# Shaping a nanobody against a bacterial glutaredoxin

The target was a glutaredoxin from Eubacteriales, a member of a family of small thiol-disulfide redox proteins.

Target sequence: MKDVLMFMTSWCPYCKKAFSMIDEVRGEKEAYKDVEIVTIDEDKERKYADTFDYYRVPTFYVDGEKVHEGAATIDNIRKVFELAVG

Starting nanobody: QVQLQESGGGLVQPGGSLRLSCTASESAFGINRMGWYRQISGKERELVARIIIAIDSIDYSDSVKGRFTITRDNTKNTVYLQMNSLKRGDTAVYYCNARLITSTGSEEIWGQGTQVTVSS

Predicted structure:
Amino acid sequence: MKDVLMFMTSWCPYCKKAFSMIDEVRGEKEAYKDVEIVTIDEDKERKYADTFDYYRVPTFYVDGEKVHEGAATIDNIRKVFELAVG
Amino acid sequence: QVQLQESGGGLVQPGGSLRLSCTASESAFGINRMGWYRQISGKERELVARIIIAIDSIDYSDSVKGRFTITRDNTKNTVYLQMNSLKRGDTAVYYCNARLITSTGSEEIWGQGTQVTVSS
Repeated sequence: MKDVLMFMTSWCPYCKKAFSMIDEVRGEKEAYKDVEIVTIDEDKERKYADTFDYYRVPTFYVDGEKVHEGAATIDNIRKVFELAVG
Repeated sequence: QVQLQESGGGLVQPGGSLRLSCTASESAFGINRMGWYRQISGKERELVARIIIAIDSIDYSDSVKGRFTITRDNTKNTVYLQMNSLKRGDTAVYYCNARLITSTGSEEIWGQGTQVTVSS
């Protein structure tokens, strides 16, 4: 199981949509049940977030590699889960 | 730079209790896992208890289940290990461990260790 990191803000509508899609995708396969997504609010954790090379939220990293940046489709979220398990 | 500070070790009689604490030096920094390993003299370092933060799950080794309890204080980046019903076989150096997610991947961070000695 690879580590997943999601940068977000509490007010961002694209992040809210991504959280809804994450909940949906997690329910699609038993293997996804235990995928560990660490959620970082970039407004609260600015110093840590600034060590990463991204410009928009939501942004997803899997094992230190950026997988997606910006507004996400459900297929983008499925790819994050597949990379985490696989 | 993240560092881990352990405290709470010492000498205790069999059947006694100790509470270990471990605090990460920086708040809110991509820690996904935090917990305790121990090294019994002459043996490999082994898992004692671990919290997986992203899914709020706890792992215990079989040798400590029912006797040890790990808890976390999110506001202080601190984990605690309550060790009850201590046995001579629990004598070891206890190490705090954290798994940190960075821009280059995941890193394991270790404390310096704290000695727990169970002896009459």

The site combined acidic loop residues (target D3 and E36), aliphatic strand residues (L5, I37 and V38) and aromatic rings (Y48 and F52). The binder's CDR1 and CDR2 loops gathered around target E36, while CDR3 reached from target D3 to the rings. Numbering is sequential along each chain and follows no antibody scheme.

None of these binders was made or tested; all structures and binding effects are predictions. Each variant was built on, and compared with, the best design so far, called the working design.

## Around target Y48

The first variant combined I52M and T102N. Binder I52 had rested against target E36, while T102 had grazed target Y48, F52 and G64. Relative to the working design, the pair left the predicted association about the same and was not kept. The variant could not be placed reliably, so its contacts were unknown.

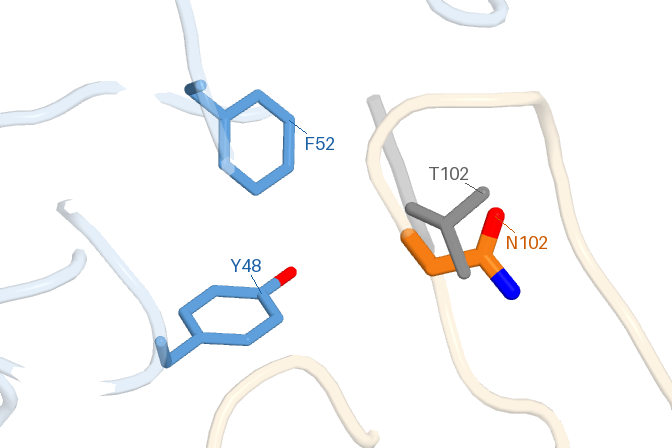
T102N near target Y48 and F52, with the old side chain gray, the new one orange and target residues blue. These views use one predicted model apiece and draw its polar contacts as dashes; the text goes by what most predictions agree on, which may be fewer bonds.

T102D alone put an acid at that same lightly touching position. It was predicted to reduce affinity. No dependable pose emerged, though a carboxylate may have been costly to desolvate beside aromatic rings.

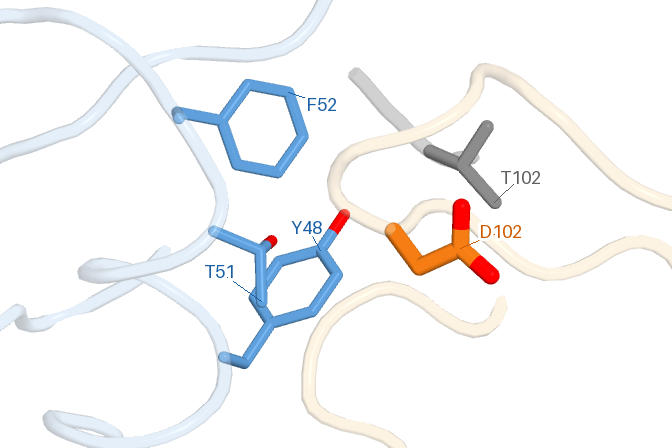
T102D laid onto the earlier design's pose, beside target Y48, T51 and F52.

F29V and T104R changed residues that had brushed target E45 and Y48, and target G64, respectively. With both, the modelled hold tightened greatly, and this became the working design. Binder V29 settled against target E45 and Y48, while R104 still only skimmed target G64. Compact valine may have fitted better than a ring, and arginine may have suited the acidic surroundings, but neither was tried alone.

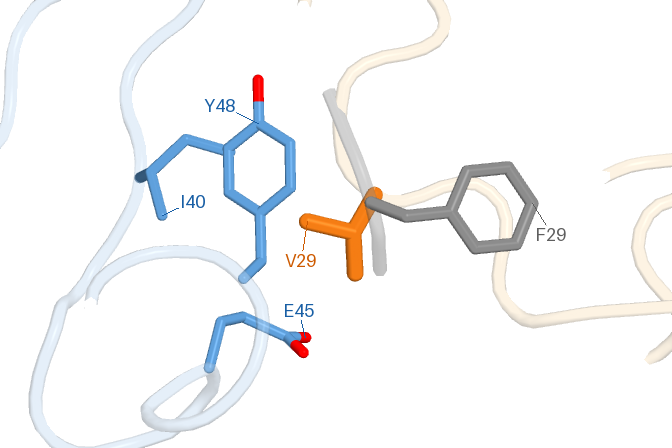
F29V with target I40, E45 and Y48.

## CDR1 and the CDR3 tip

R33Y and G105P replaced an arginine salt-bridged to target E36 and a glycine at the fringe of target D63 and G64. The variant's predicted grip loosened sharply. Its placement was uncertain; either the lost charge or proline's constrained backbone could have been responsible.

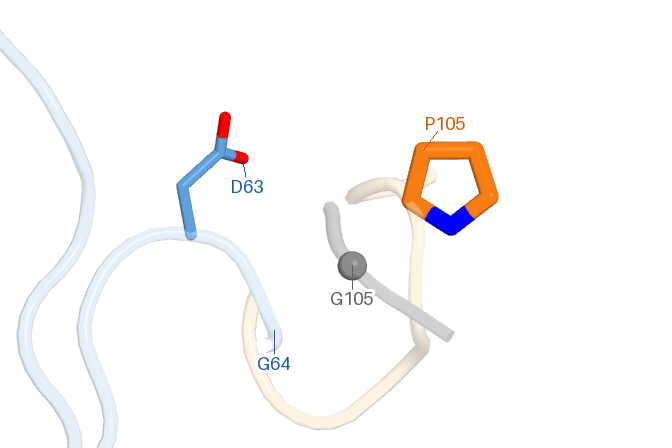
G105P laid onto the earlier design's pose, near target D63 and G64.

T102S and G105V altered the binder's light contacts with the target's aromatic rings and its D63–G64 loop. Together they greatly weakened the computed association. The pose shifted: binder S102 lay against target F52, and V105 stayed marginal. Binder R33 and R50 gained salt bridges to target D3 and E36, respectively, and binder I52 met target V38. However, binder V29 left target E45 and Y48, and binder N32 lost its hydrogen bond to target E36. The new contacts apparently did not repay those losses.

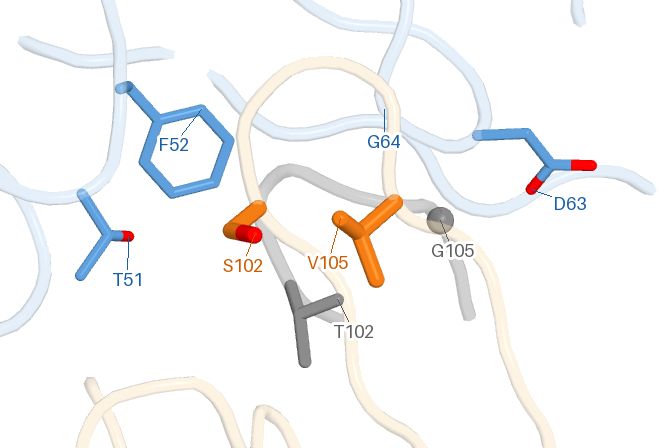
T102S and G105V with target T51, F52, D63 and G64.

S27G, at a serine that had just reached target E45, was paired with G105P beside target D63 and G64. The prediction was a large loss of affinity, with no trustworthy pose. Proline's recurrence suggested that the tip needed glycine's backbone freedom, although a second mutation was present each time.

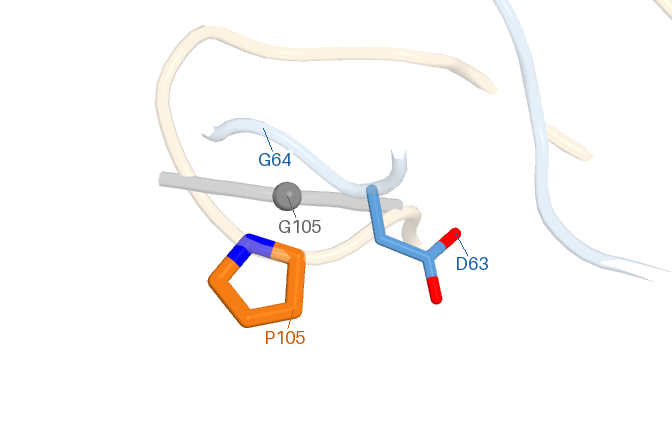
G105P beside target D63 and G64.

S103E replaced a serine lying against target F52. With this mutation alone, the modelled hold loosened greatly. Binder E103 still met the ring, so the contacts did not explain the loss. A larger, charged group may have been poorly suited to that nonpolar surface.

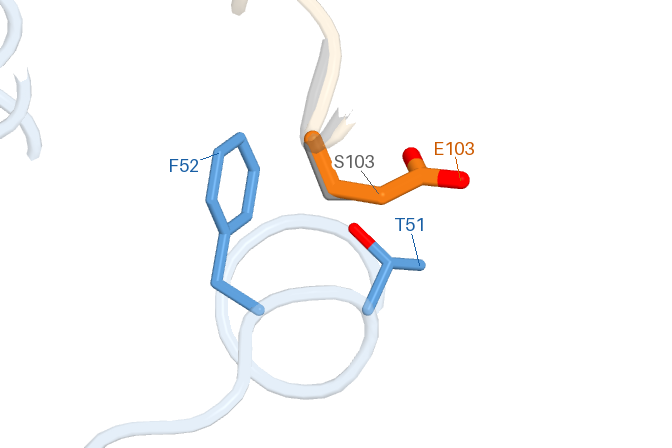
S103E with target T51 and F52.

## Around target D3, E36 and V38

R33K and I101M came next. Binder R33 had paired with target E36, while I101 had nestled against target D3, L5 and V38 and made a backbone hydrogen bond to Y48. The variant's predicted grip was much looser. Binder M101 preserved those contacts, but binder K33 hardly reached target E36, and binder I55 lost target D34. Lysine perhaps could not reproduce arginine's reach and hydrogen-bond geometry, though methionine may also have contributed.

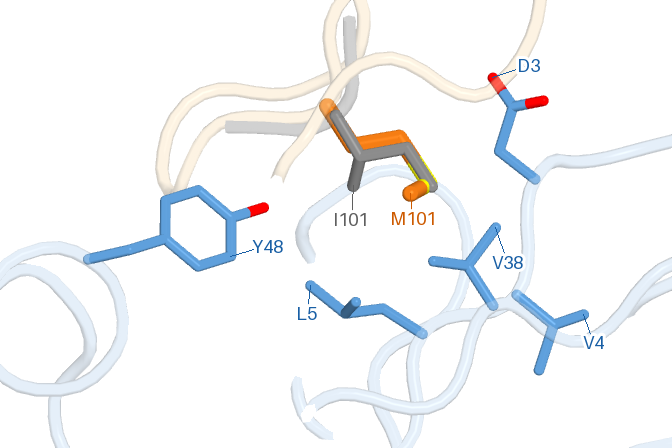
I101M among target D3, V4, L5, V38 and Y48.

N32S shortened a residue that had hydrogen-bonded to target E36 and leaned on V38. Relative to the working design, it greatly weakened the predicted association. Binder S32 only grazed target D3 and V38, suggesting that in this background nothing made up for the lost amide contacts.

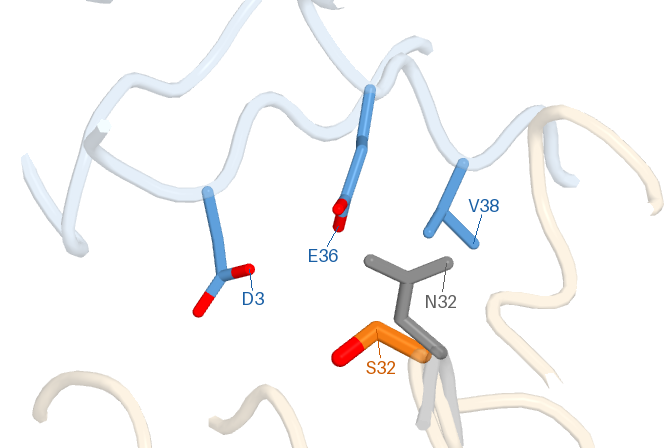
N32S with target D3, E36 and V38.

V29I enlarged the valine against target E45 and Y48, while R33E reversed the charge facing target E36. The pair was predicted to be strongly affinity-reducing. No pose was reliable, but repulsion between glutamates was a plausible cause; isoleucine's share was unknown.

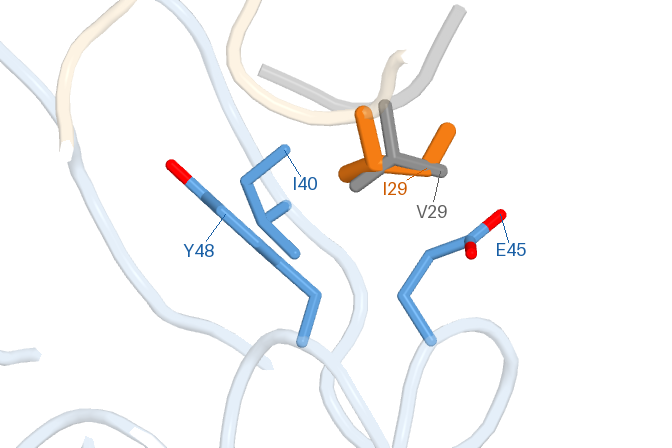
V29I with target I40, E45 and Y48.

## The flanks of the site

T102S and G105S placed serines where the binder had skimmed the target's aromatic rings and D63–G64 loop. With them, the computed hold loosened greatly. The binding geometry was unresolved. The result again fitted a need for glycine, without excluding a cost from T102S.

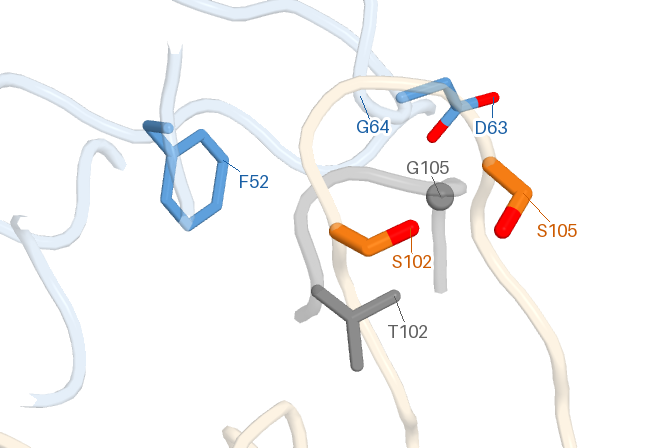
T102S and G105S near target F52, D63 and G64.

R33E and I55R changed the salt-bridge partner of target E36 and an isoleucine resting on target D34 and E36. The variant's expected grip was far looser, and it could not be positioned with confidence. A new arginine in CDR2 apparently could not offset the charge reversal, or was itself unfavorable.

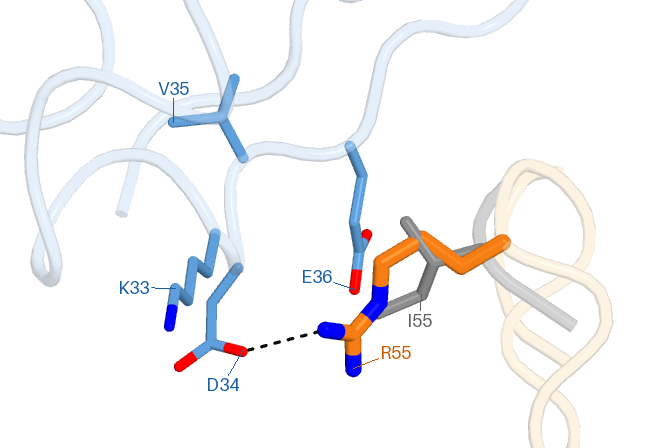
I55R with target K33, D34, V35 and E36.

G30Q and R104I replaced a glycine in faint contact with target I40 and Y48 and the arginine near target G64. They greatly weakened the modelled association. The binder adopted a different pose, in which Q30 had no lasting contact and I104 lay against target R56, with a backbone-to-backbone hydrogen bond to target A71. Added bulk or lost charge may have disfavored the original arrangement.

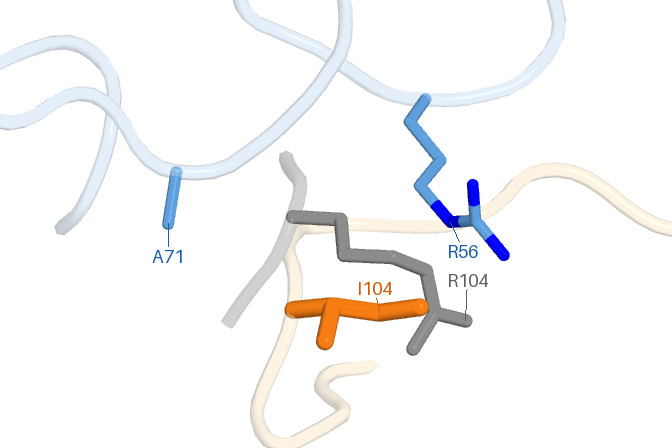
R104I with target R56 and A71, the old binder laid onto the new pose.

## Along target D34 to V38

I55F and I101L exchanged hydrophobic side chains. Binder I55 had covered target D34 and E36, and I101 had sat against target D3, L5 and V38. The pair was predicted to enhance affinity and was carried forward. Binder F55 kept the old contacts and extended to target R26 and V35, while L101 retained its predecessor's, including the backbone bond to target Y48. Binder S106 gained a backbone hydrogen bond to target D63, and binder A54 lost target V38. The ring's wider coverage was a plausible reason, although neither mutation was isolated.

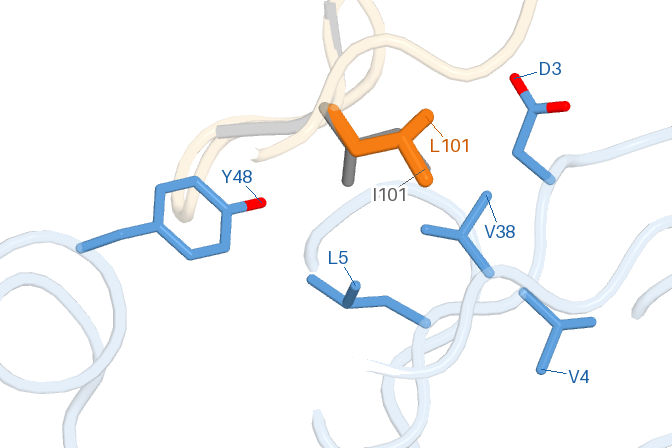
I101L among target D3, V4, L5, V38 and Y48.

N32R replaced an asparagine that now hydrogen-bonded to target D3 and E36 and touched V38. With it, the predicted hold loosened greatly. No convincing pose was found. Despite the nearby acids, arginine may have been too large for the space.

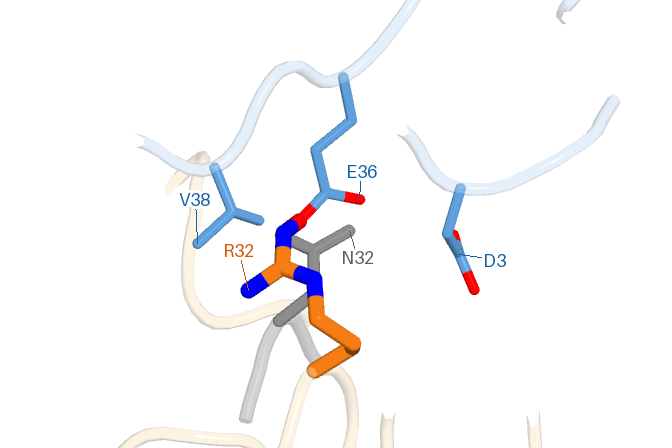
N32R with target D3, E36 and V38.

N32S was then tried in this background, removing the same amide from target D3, E36 and V38. The variant's modelled grip tightened, and it became the working design. Binder S32 only brushed those residues, and binder S106 lost its hydrogen bond to target D3, so the contacts did not explain the gain. The mutation had been unfavorable before I55F and I101L, which suggested that its effect depended on the surrounding fit.

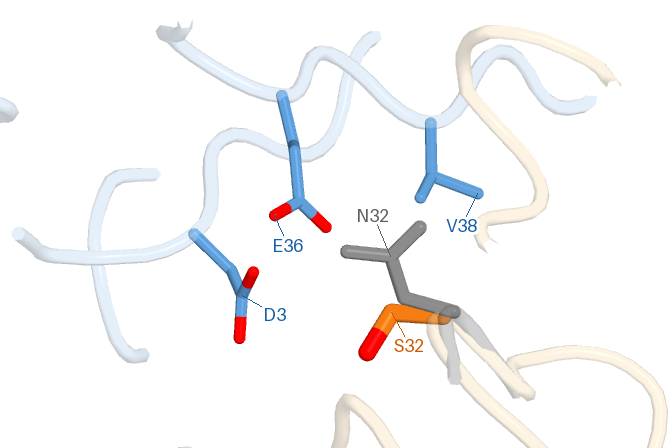
N32S beside target D3, E36 and V38.

## What this target wants from a binder

The best design carried F29V, N32S, I55F, I101L and T104R. It was predicted to bind far better than the start, with a confidently modelled interface.

Final sequence: QVQLQESGGGLVQPGGSLRLSCTASESAVGISRMGWYRQISGKERELVARIIIAFDSIDYSDSVKGRFTITRDNTKNTVYLQMNSLKRGDTAVYYCNARLLTSRGSEEIWGQGTQVTVSS

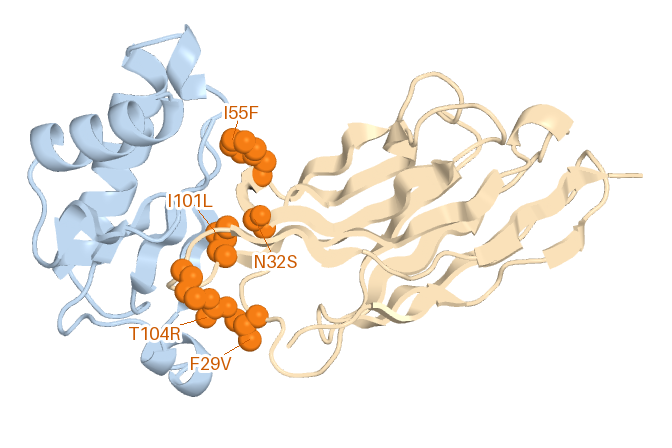
The final complex, with the target pale blue, the binder pale orange and side chains that differ from the start as orange spheres.

The predictions favored arginines opposite the target's acids: binder R33 against target E36, and binder R99, which was never varied, against target D3. Around them, they favored hydrophobic side chains, with binder V29 on target E45 and Y48, L101 on target D3, L5 and V38, and F55 across target R26 and D34–E36. Binder I52 and A54 completed the cover of target E36.

Small residues were favored at binder S103, against target F52, and at position 32, where serine outperformed asparagine only once F55 and L101 were present. The predictions argued against acids at binder positions 102 and 103 and arginine at 32. They also favored keeping binder R33 and G105, although those were only ever replaced alongside other mutations.